# Mutating a minibinder against a biotin carboxyl carrier protein

## The starting design

The target was the biotin carboxyl carrier protein subunit of acetyl-CoA carboxylase from Gammaproteobacteria, and the binder was a 91-residue minibinder. Every structure and outcome here was computed, so effects on binding are plausible estimates rather than measurements.

Target sequence: MELDISTHVSGQIWKLEVSEGEMVSKEQIICIVECMKMEIPIVAAESGHLKCWHVSEQDSVIEGQSIGVLVKGV

Starting binder sequence: GRRFKLRKRRTLRLPDGTEIELRYIPRKDGYYELRFIIRDKNGKRRVKRILFRFREDFNPKTVTAELDENGNFRMFDKDGEILLRVSLLKQ

Here is the predicted structure of the unmutated complex.
Amino acid sequence: MELDISTHVSGQIWKLEVSEGEMVSKEQIICIVECMKMEIPIVAAESGHLKCWHVSEQDSVIEGQSIGVLVKGV
Amino acid sequence: GRRFKLRKRRTLRLPDGTEIELRYIPRKDGYYELRFIIRDKNGKRRVKRILFRFREDFNPKTVTAELDENGNFRMFDKDGEILLRVSLLKQ
């Protein structure tokens, strides 16, 4: 099952912590968005693997924007 | 809504009867968690969590916040600039 990864804040992609195909655990930090004076982690909603990113580091993003796809499960 | 200092725990009530318990939790990995425990007038409960870390030598004790009647939470620095916005009633 594919799950959308979206940012809940506007900002700039500071760091993509996982590569495409990499396994992730539920609640693992997978991306960090930089906004104003803060770093905002985006976490994996479920265990699974990262299928793809739609964004690159330094890209600007807006709240609600889809930034990648997670495949739930083993 | 009225500005308040972020504290370890604070309970706020919206005009529609919704109760929001806000917890401000430092984590061992160096991030902070804002945890919103949201209970509607019928007792139905949900939890929203936002993680963050300040980018520089920022004094977290200077942060203030507001929660308006529509469930929009905002966090401000000492100069009144918005640090974070969260919509608590939006799915």

The binder's fourth strand lay alongside a target strand, with backbone hydrogen bonds from binder Arg53 to target Glu39 and from Arg55, in the following loop, to target Lys37. The binder's Phe52, Phe54, Met75, Leu83 and Leu84 gathered around target Met38. Further along, binder Tyr31 and Leu51 rested against target Pro41, and Ile50 against target His8. Salt bridges joined binder Arg53, Arg55 and Asp77 to target Glu39, Glu34 and Lys37, respectively.

Each round mutated the best design so far and was judged against it.

## Round 1: Arg2 to Pro, Arg35 to Leu and Leu51 to Ile

Neither Arg2, in a loop, nor Arg35, in strand 3, had a steady contact with the target. Leu51, in strand 4, leaned on target Pro41. Under these mutations, predicted binding was far better, and all three were carried forward.

Ile51 still met target Pro41, while Pro2 and Leu35 stayed out of contact. Branching at the beta carbon suits isoleucine to strands, so it may have steadied the binding edge, but no single mutation could be credited.

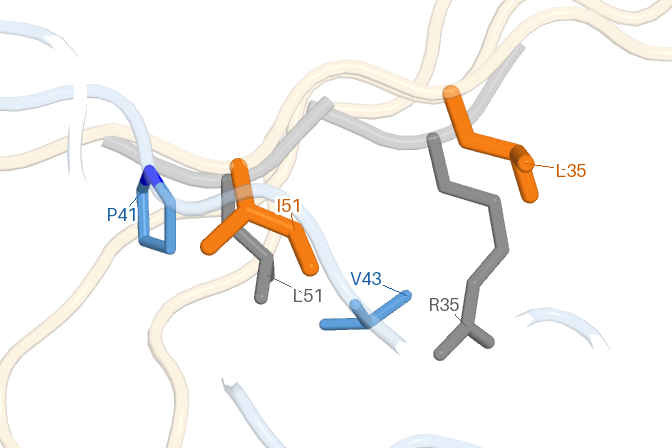
Leu51 to Ile and Arg35 to Leu near target Pro41 and Val43, with old side chains in gray, new ones in orange and target residues in blue. These views use one predicted model apiece and draw its polar contacts as dashes; the description keeps to bonds found in a majority of the models.

## Round 2: Glu56 to Pro

Glu56, in the loop after strand 4, only grazed target Lys37. The variant showed a large loss in computed affinity and was discarded.

No reliable bound arrangement emerged. So faint a contact did not explain the loss, though proline may have constrained the loop awkwardly in this particular sequence.

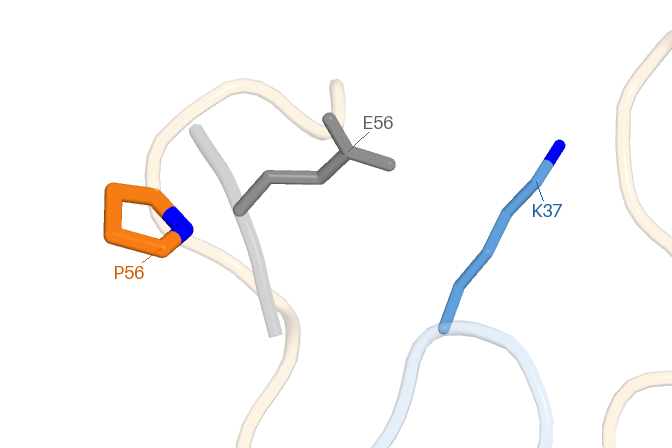
Glu56 to Pro beside target Lys37.

## Round 3: Arg53 to Phe and Leu84 to Arg

Arg53 held target Glu39 through both backbone and salt bridge, and Leu84, in strand 7, lay against target Met38. The pair was predicted to leave a far poorer binder and was rejected.

The binder could no longer be placed with confidence. Removing a salt bridge or putting charge into the greasy cluster around target Met38 could each have been responsible.

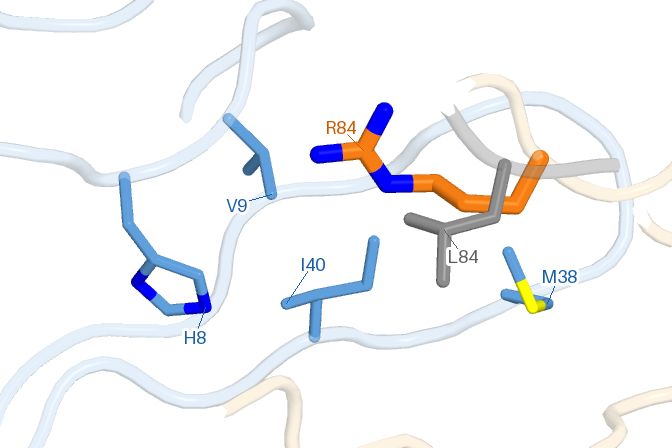
Leu84 to Arg near target His8, Val9, Met38 and Ile40.

## Round 4: Phe58 to Val

Phe58, a loop residue, had no lasting contact with the target. Introducing valine was a modelled improvement for binding, and it was kept.

Val58 settled against target Lys37. Lysine has a hydrocarbon stem beneath its charged tip, and the smaller side chain probably fitted against it more easily than the ring had.

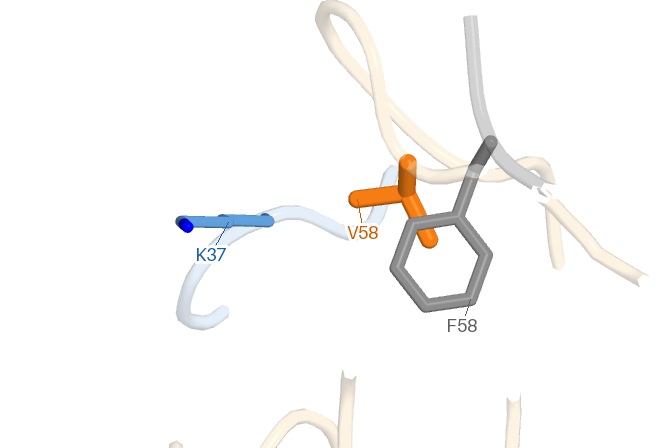
Phe58 to Val beside target Lys37.

## Round 5: Ile51 to Leu, Val63 to Phe and Glu81 to Arg

Ile51 touched target Pro41, whereas loop residues Val63 and Glu81 made no regular contact. In the prediction, this variant performed far worse than the best design so far and was dropped.

Its position on the target was uncertain. Leu51 had been compatible with the starting complex, so the other mutations may have contributed, but the contacts could not settle this.

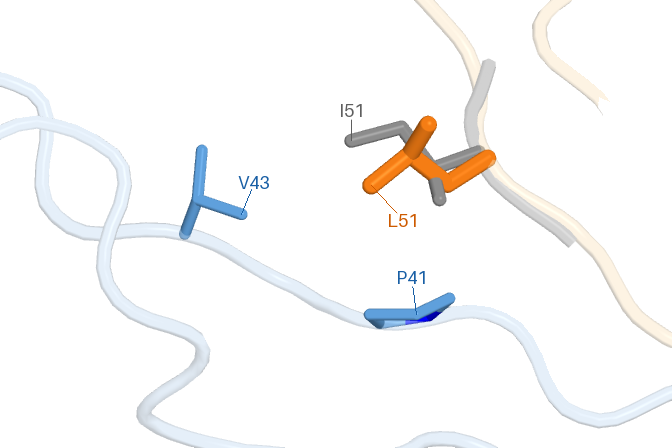
Ile51 to Leu near target Pro41 and Val43.

## Round 6: Phe52 to Met, Arg55 to Ala and Met75 to Phe

Phe52 and Met75, in strands 4 and 6, both touched target Met38. Arg55 formed a salt bridge with target Glu34 and held target Lys37. The variant was expected to bind about as strongly as the best design so far and was not adopted.

Met52 and Phe75 still met target Met38, suggesting some freedom among nonpolar side chains. Ala55 lost the salt bridge but kept the backbone bond to target Lys37, and binder Tyr31 gained a hydrogen bond to target Glu39. The salt bridge was apparently dispensable, or its loss was offset.

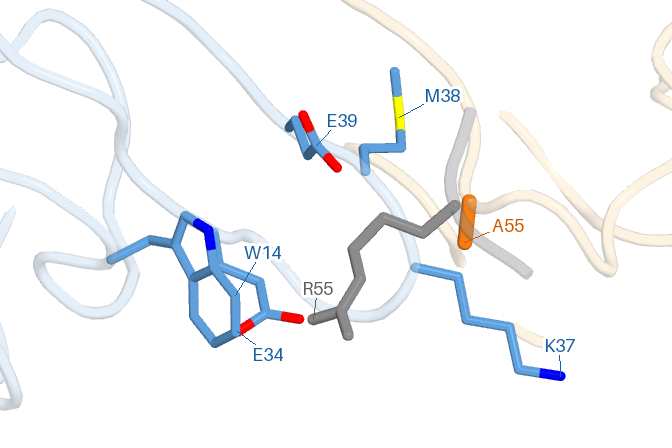
Arg55 to Ala near target Glu34, Lys37 and Met38.

## Round 7: Phe52 to Val and Arg55 to Tyr

Phe52 still lay against target Met38, and Arg55 still engaged target Glu34 and Lys37. Under these mutations, computed binding was better, and both were carried forward.

Val52 reached target Ile40 as well as Met38. Tyr55 kept the backbone bond, hydrogen-bonded to target Glu34 and lay across target Glu34, Lys37 and Met38. Elsewhere, binder Ile50 met target Val9, Asp57 formed a salt bridge with target Lys37, and Ser87 made a backbone hydrogen bond with target Glu63. A compact strand residue and a ring with a polar tip may together have seated the binder more closely.

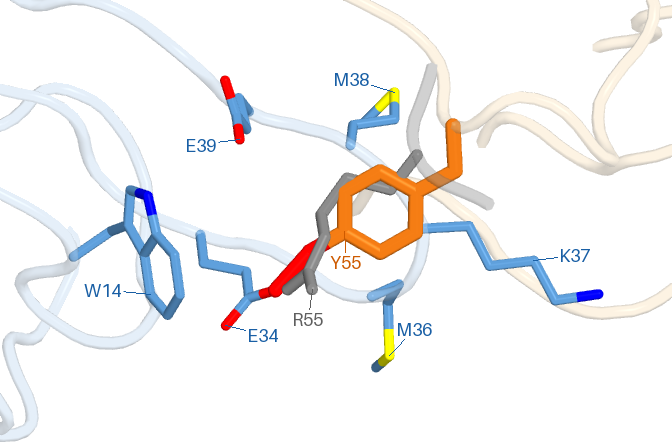
Arg55 to Tyr near target Glu34, Lys37 and Met38.

## Round 8: Glu19 to Ile

Glu19, in strand 2, had no steady hold on the target. The variant showed essentially no change in predicted affinity and was not kept. Ile19 also made no contact, which probably explained the indifference.

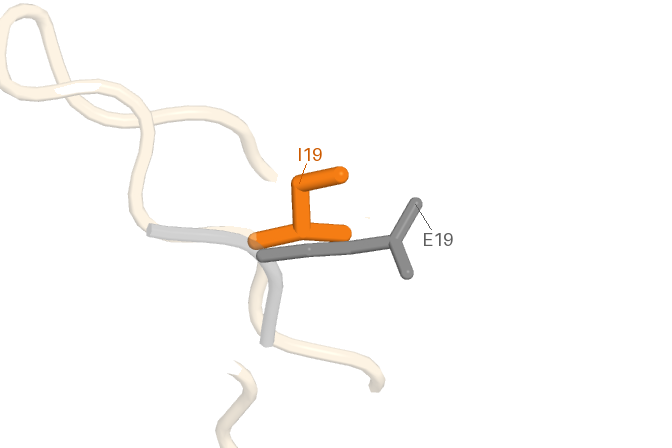
Glu19 to Ile, with no target residue near enough to draw.

## Round 9: Ile82 to Leu

Loop residue Ile82 brushed target Met36. The mutation was predicted to leave binding about the same, and Ile82 stayed. Leucine made the same glancing contact, so the difference in branching seemed unimportant at this margin.

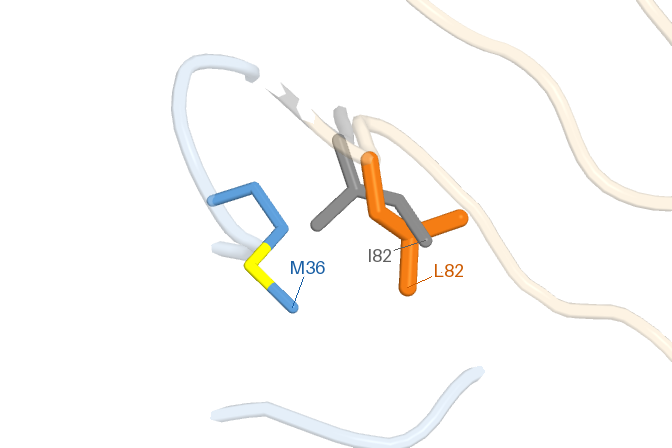
Ile82 to Leu beside target Met36.

## Round 10: Arg49 to Lys, Tyr55 to Trp and Asp77 to Glu

Arg49, in strand 4, and Asp77, in a loop, formed salt bridges with target Glu27 and Lys37, respectively. Tyr55 hydrogen-bonded to target Glu34 and covered its neighbors. Together, the mutations were a large setback for modelled binding and were rejected.

Both salt bridges survived, and binder Glu81 added one to target Lys37. Trp55 covered the same residues but lost the bond to target Glu34, while the Ile50 contact with target Val9 and the Asp57 salt bridge disappeared. Since Ala55 had been tolerated without that bond, the added bulk at 55 or 77 was perhaps the greater problem.

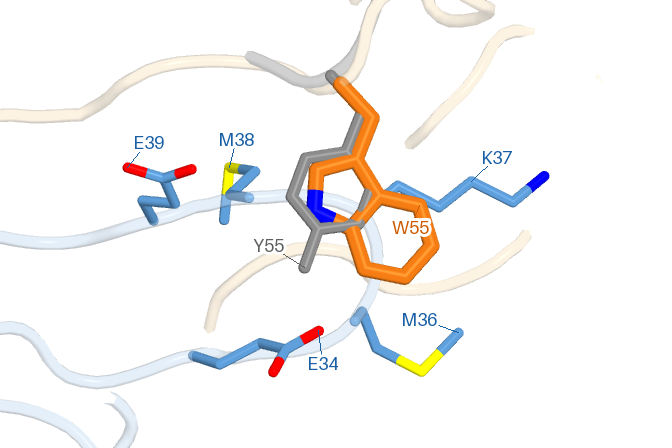
Tyr55 to Trp near target Glu34, Lys37 and Met38.

## Round 11: Val52 to Lys

Val52 nestled against target Met38 and Ile40. The lysine variant was computed to perform far worse than the best design so far and was discarded.

Lys52 touched only target Met38. Binder Leu83 lost hold of that methionine and the Asp57 salt bridge broke, although Tyr31 gained a hydrogen bond to target Glu39. Phe, Met and Val had all been accommodated here, so charge in a nonpolar patch was the likely cause.

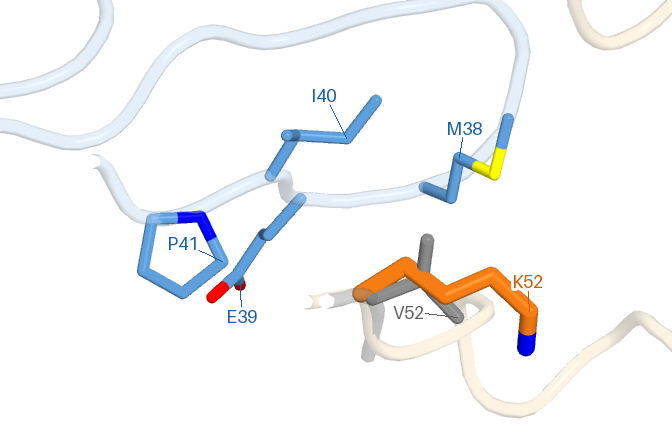
Val52 to Lys near target Met38 and Ile40.

## Round 12: Thr18 to Ser

Thr18, in strand 2, made no persistent target contact. The variant was expected to bind about as strongly as the best design so far and was set aside. Ser18 remained out of reach, and a new contact between binder Arg53 and target Glu39 brought no evident benefit.

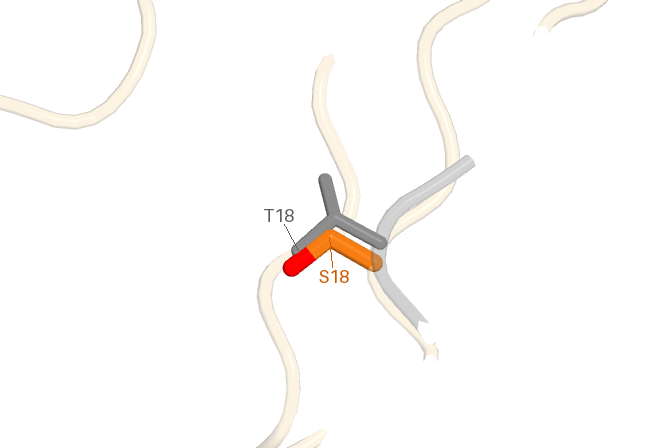
Thr18 to Ser, with no target residue near enough to draw.

## Round 13: Phe54 to Leu, Ile82 to Leu and Leu83 to Lys

Phe54, in strand 4, touched target Met38, and Ile82 skimmed target Met36. Leu83, in strand 7, lay against target Lys37 and Met38. Under these mutations, predicted binding was far worse, and none was retained.

Leu54 lost contact and Tyr55 left target Glu34. Leu82 sat closer to target Met36, and Lys83 hydrogen-bonded to that residue's backbone while still touching target Met38. Leu82 alone had been neutral, which pointed to the lost ring, the added charge or both.

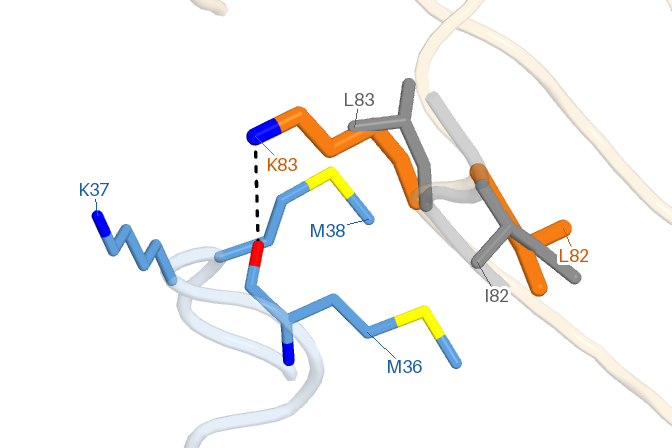
Leu83 to Lys and Ile82 to Leu near target Met36, Lys37 and Met38.

## Round 14: Ile51 to Leu, Ile82 to Val and Val86 to Ala

Ile51 rested on target Pro41, and Ile82 grazed target Met36. Val86, in strand 7, lightly touched target His8, Val9 and Glu63. The variant showed a loss in computed affinity and was dropped.

Positions 51 and 82 kept their contacts, but Ala86 brushed only target Glu63 and the Asp57 salt bridge vanished. Smaller side chains may have loosened the fit. Both rounds that restored Leu51 fared worse, though neither isolated it.

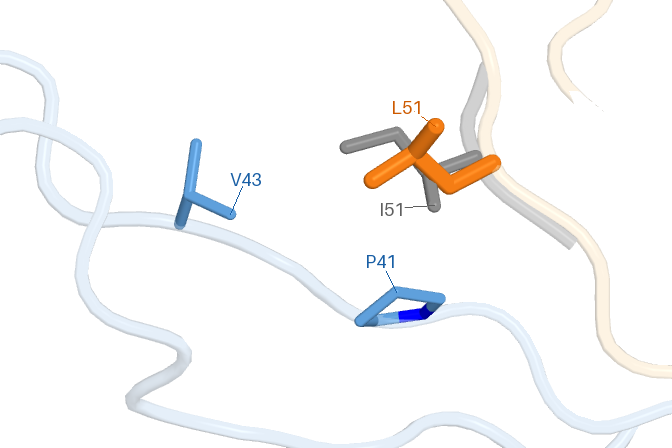
Ile51 to Leu near target Pro41 and Val43.

## Round 15: Leu83 to Lys

Leu83 spanned target Lys37 and Met38. Alone, this mutation was predicted to leave a far poorer binder, and it was rejected.

Lys83 met target Met36 instead. Binder Ile50, Asp57 and Ser87 lost their links to target Val9, Lys37 and Glu63, and new contacts from Tyr31, Asp79 and Ile82 did not compensate. A positive charge beside the target's lysine and nonpolar methionine was probably unfavorable, and could have accounted for much of the loss in round 13.

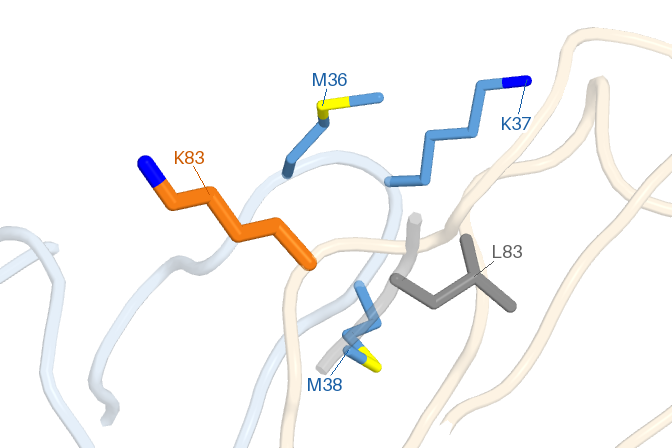
Leu83 to Lys near target Met36, Lys37 and Met38.

## Round 16: Val47 to Glu, Glu56 to Pro and Arg85 to Glu

Val47, in strand 4, and Glu56 now had no steady contacts, while Arg85, in strand 7, just reached target Glu63. The combination was a neutral change for modelled binding and was not adopted.

None of the new residues engaged the target. Pro56, so damaging in round 2, was tolerated here, perhaps because nearby positions 52, 55 and 58 had changed, or because the accompanying mutations offset it.

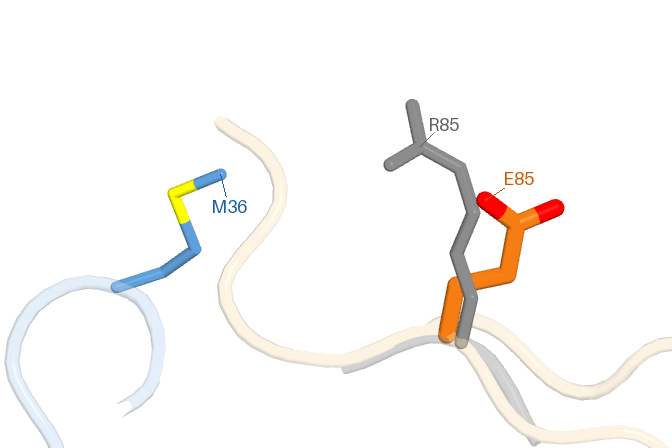
Arg85 to Glu near target Met36.

## Round 17: Thr11 to Val and Val86 to Met

Thr11, in strand 1, had no regular contact, and Val86 skirted target His8, Val9 and Glu63. In the prediction, the variant performed worse than the best design so far and was discarded.

Val11 made no contact. Met86 pressed against target His8, which binder Ile50 no longer touched. The longer side chain may have displaced a useful contact, although an effect of Val11 could not be excluded.

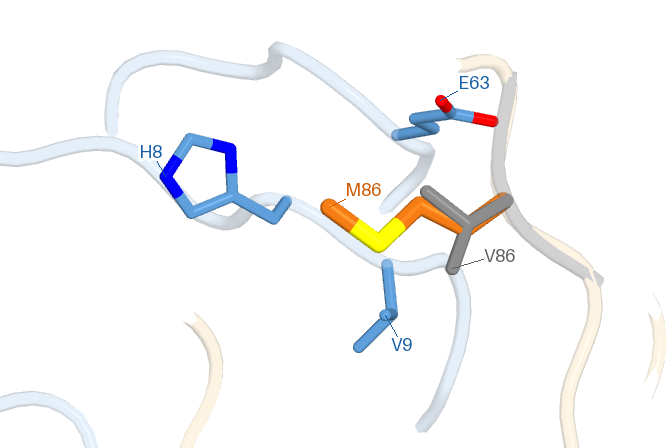
Val86 to Met near target His8, Val9 and Glu63.

## Round 18: Ser87 to Thr

Ser87, in strand 7, made a backbone hydrogen bond with target Glu63. The variant was expected to bind about as strongly as the best design so far, and serine stayed.

Thr87 kept that bond and added another to the same glutamate. The extra bond probably gained little because water competes for such polar groups.

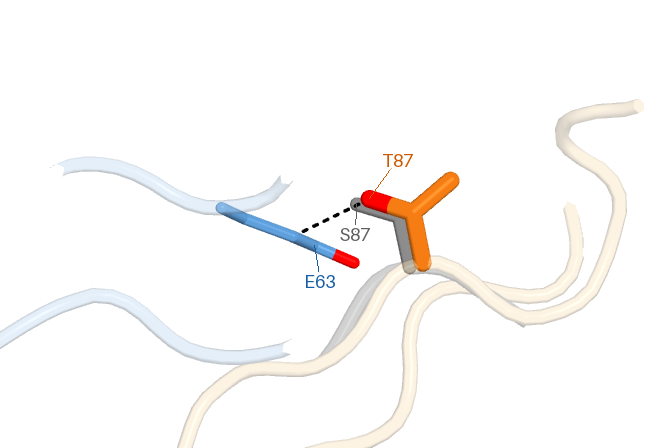
Ser87 to Thr beside target Glu63.

## The final design

The best design overall came from round 7 and carried Arg2 to Pro, Arg35 to Leu, Leu51 to Ile, Phe52 to Val, Arg55 to Tyr and Phe58 to Val. It was predicted to bind far better than the starting design, with a confidently modelled interface.

Final binder sequence: GPRFKLRKRRTLRLPDGTEIELRYIPRKDGYYELLFIIRDKNGKRRVKRIIVRFYEDVNPKTVTAELDENGNFRMFDKDGEILLRVSLLKQ

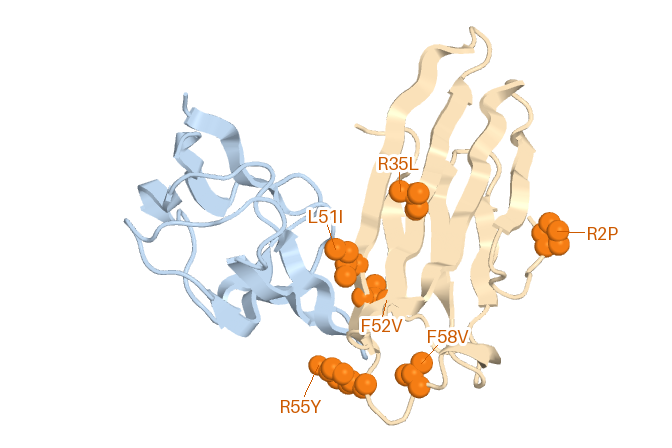
The final complex, with the target in pale blue, the binder in pale orange and side chains that differ from the start as orange spheres.

## What this target wants from a binder

The predictions favored a strand paired with the target's backbone at Lys37 and Glu39, through binder positions 55 and 53, and a nonpolar enclosure for target Met38, built from positions 52, 54, 75, 83 and 84. Val52 also reached target Ile40, while Ile50 and Ile51 extended the nonpolar surface to target His8, Val9 and Pro41.

Around that core, the favored design placed Tyr55 against target Glu34 and Arg49 opposite target Glu27. It met target Lys37 with a small hydrophobic residue at 58 and aspartates at 57 and 77.

The clearest thing to avoid was positive charge near target Met38, since lysine at either 52 or 83 alone sharply reduced predicted binding. Arg84, Leu54, Trp55 and a smaller or longer residue at 86 were also suspect, though tested only in combinations, and Pro56 depended on its surroundings. Single mutations away from the interface or at its margin, at 18, 19, 82 and 87, made little predicted difference.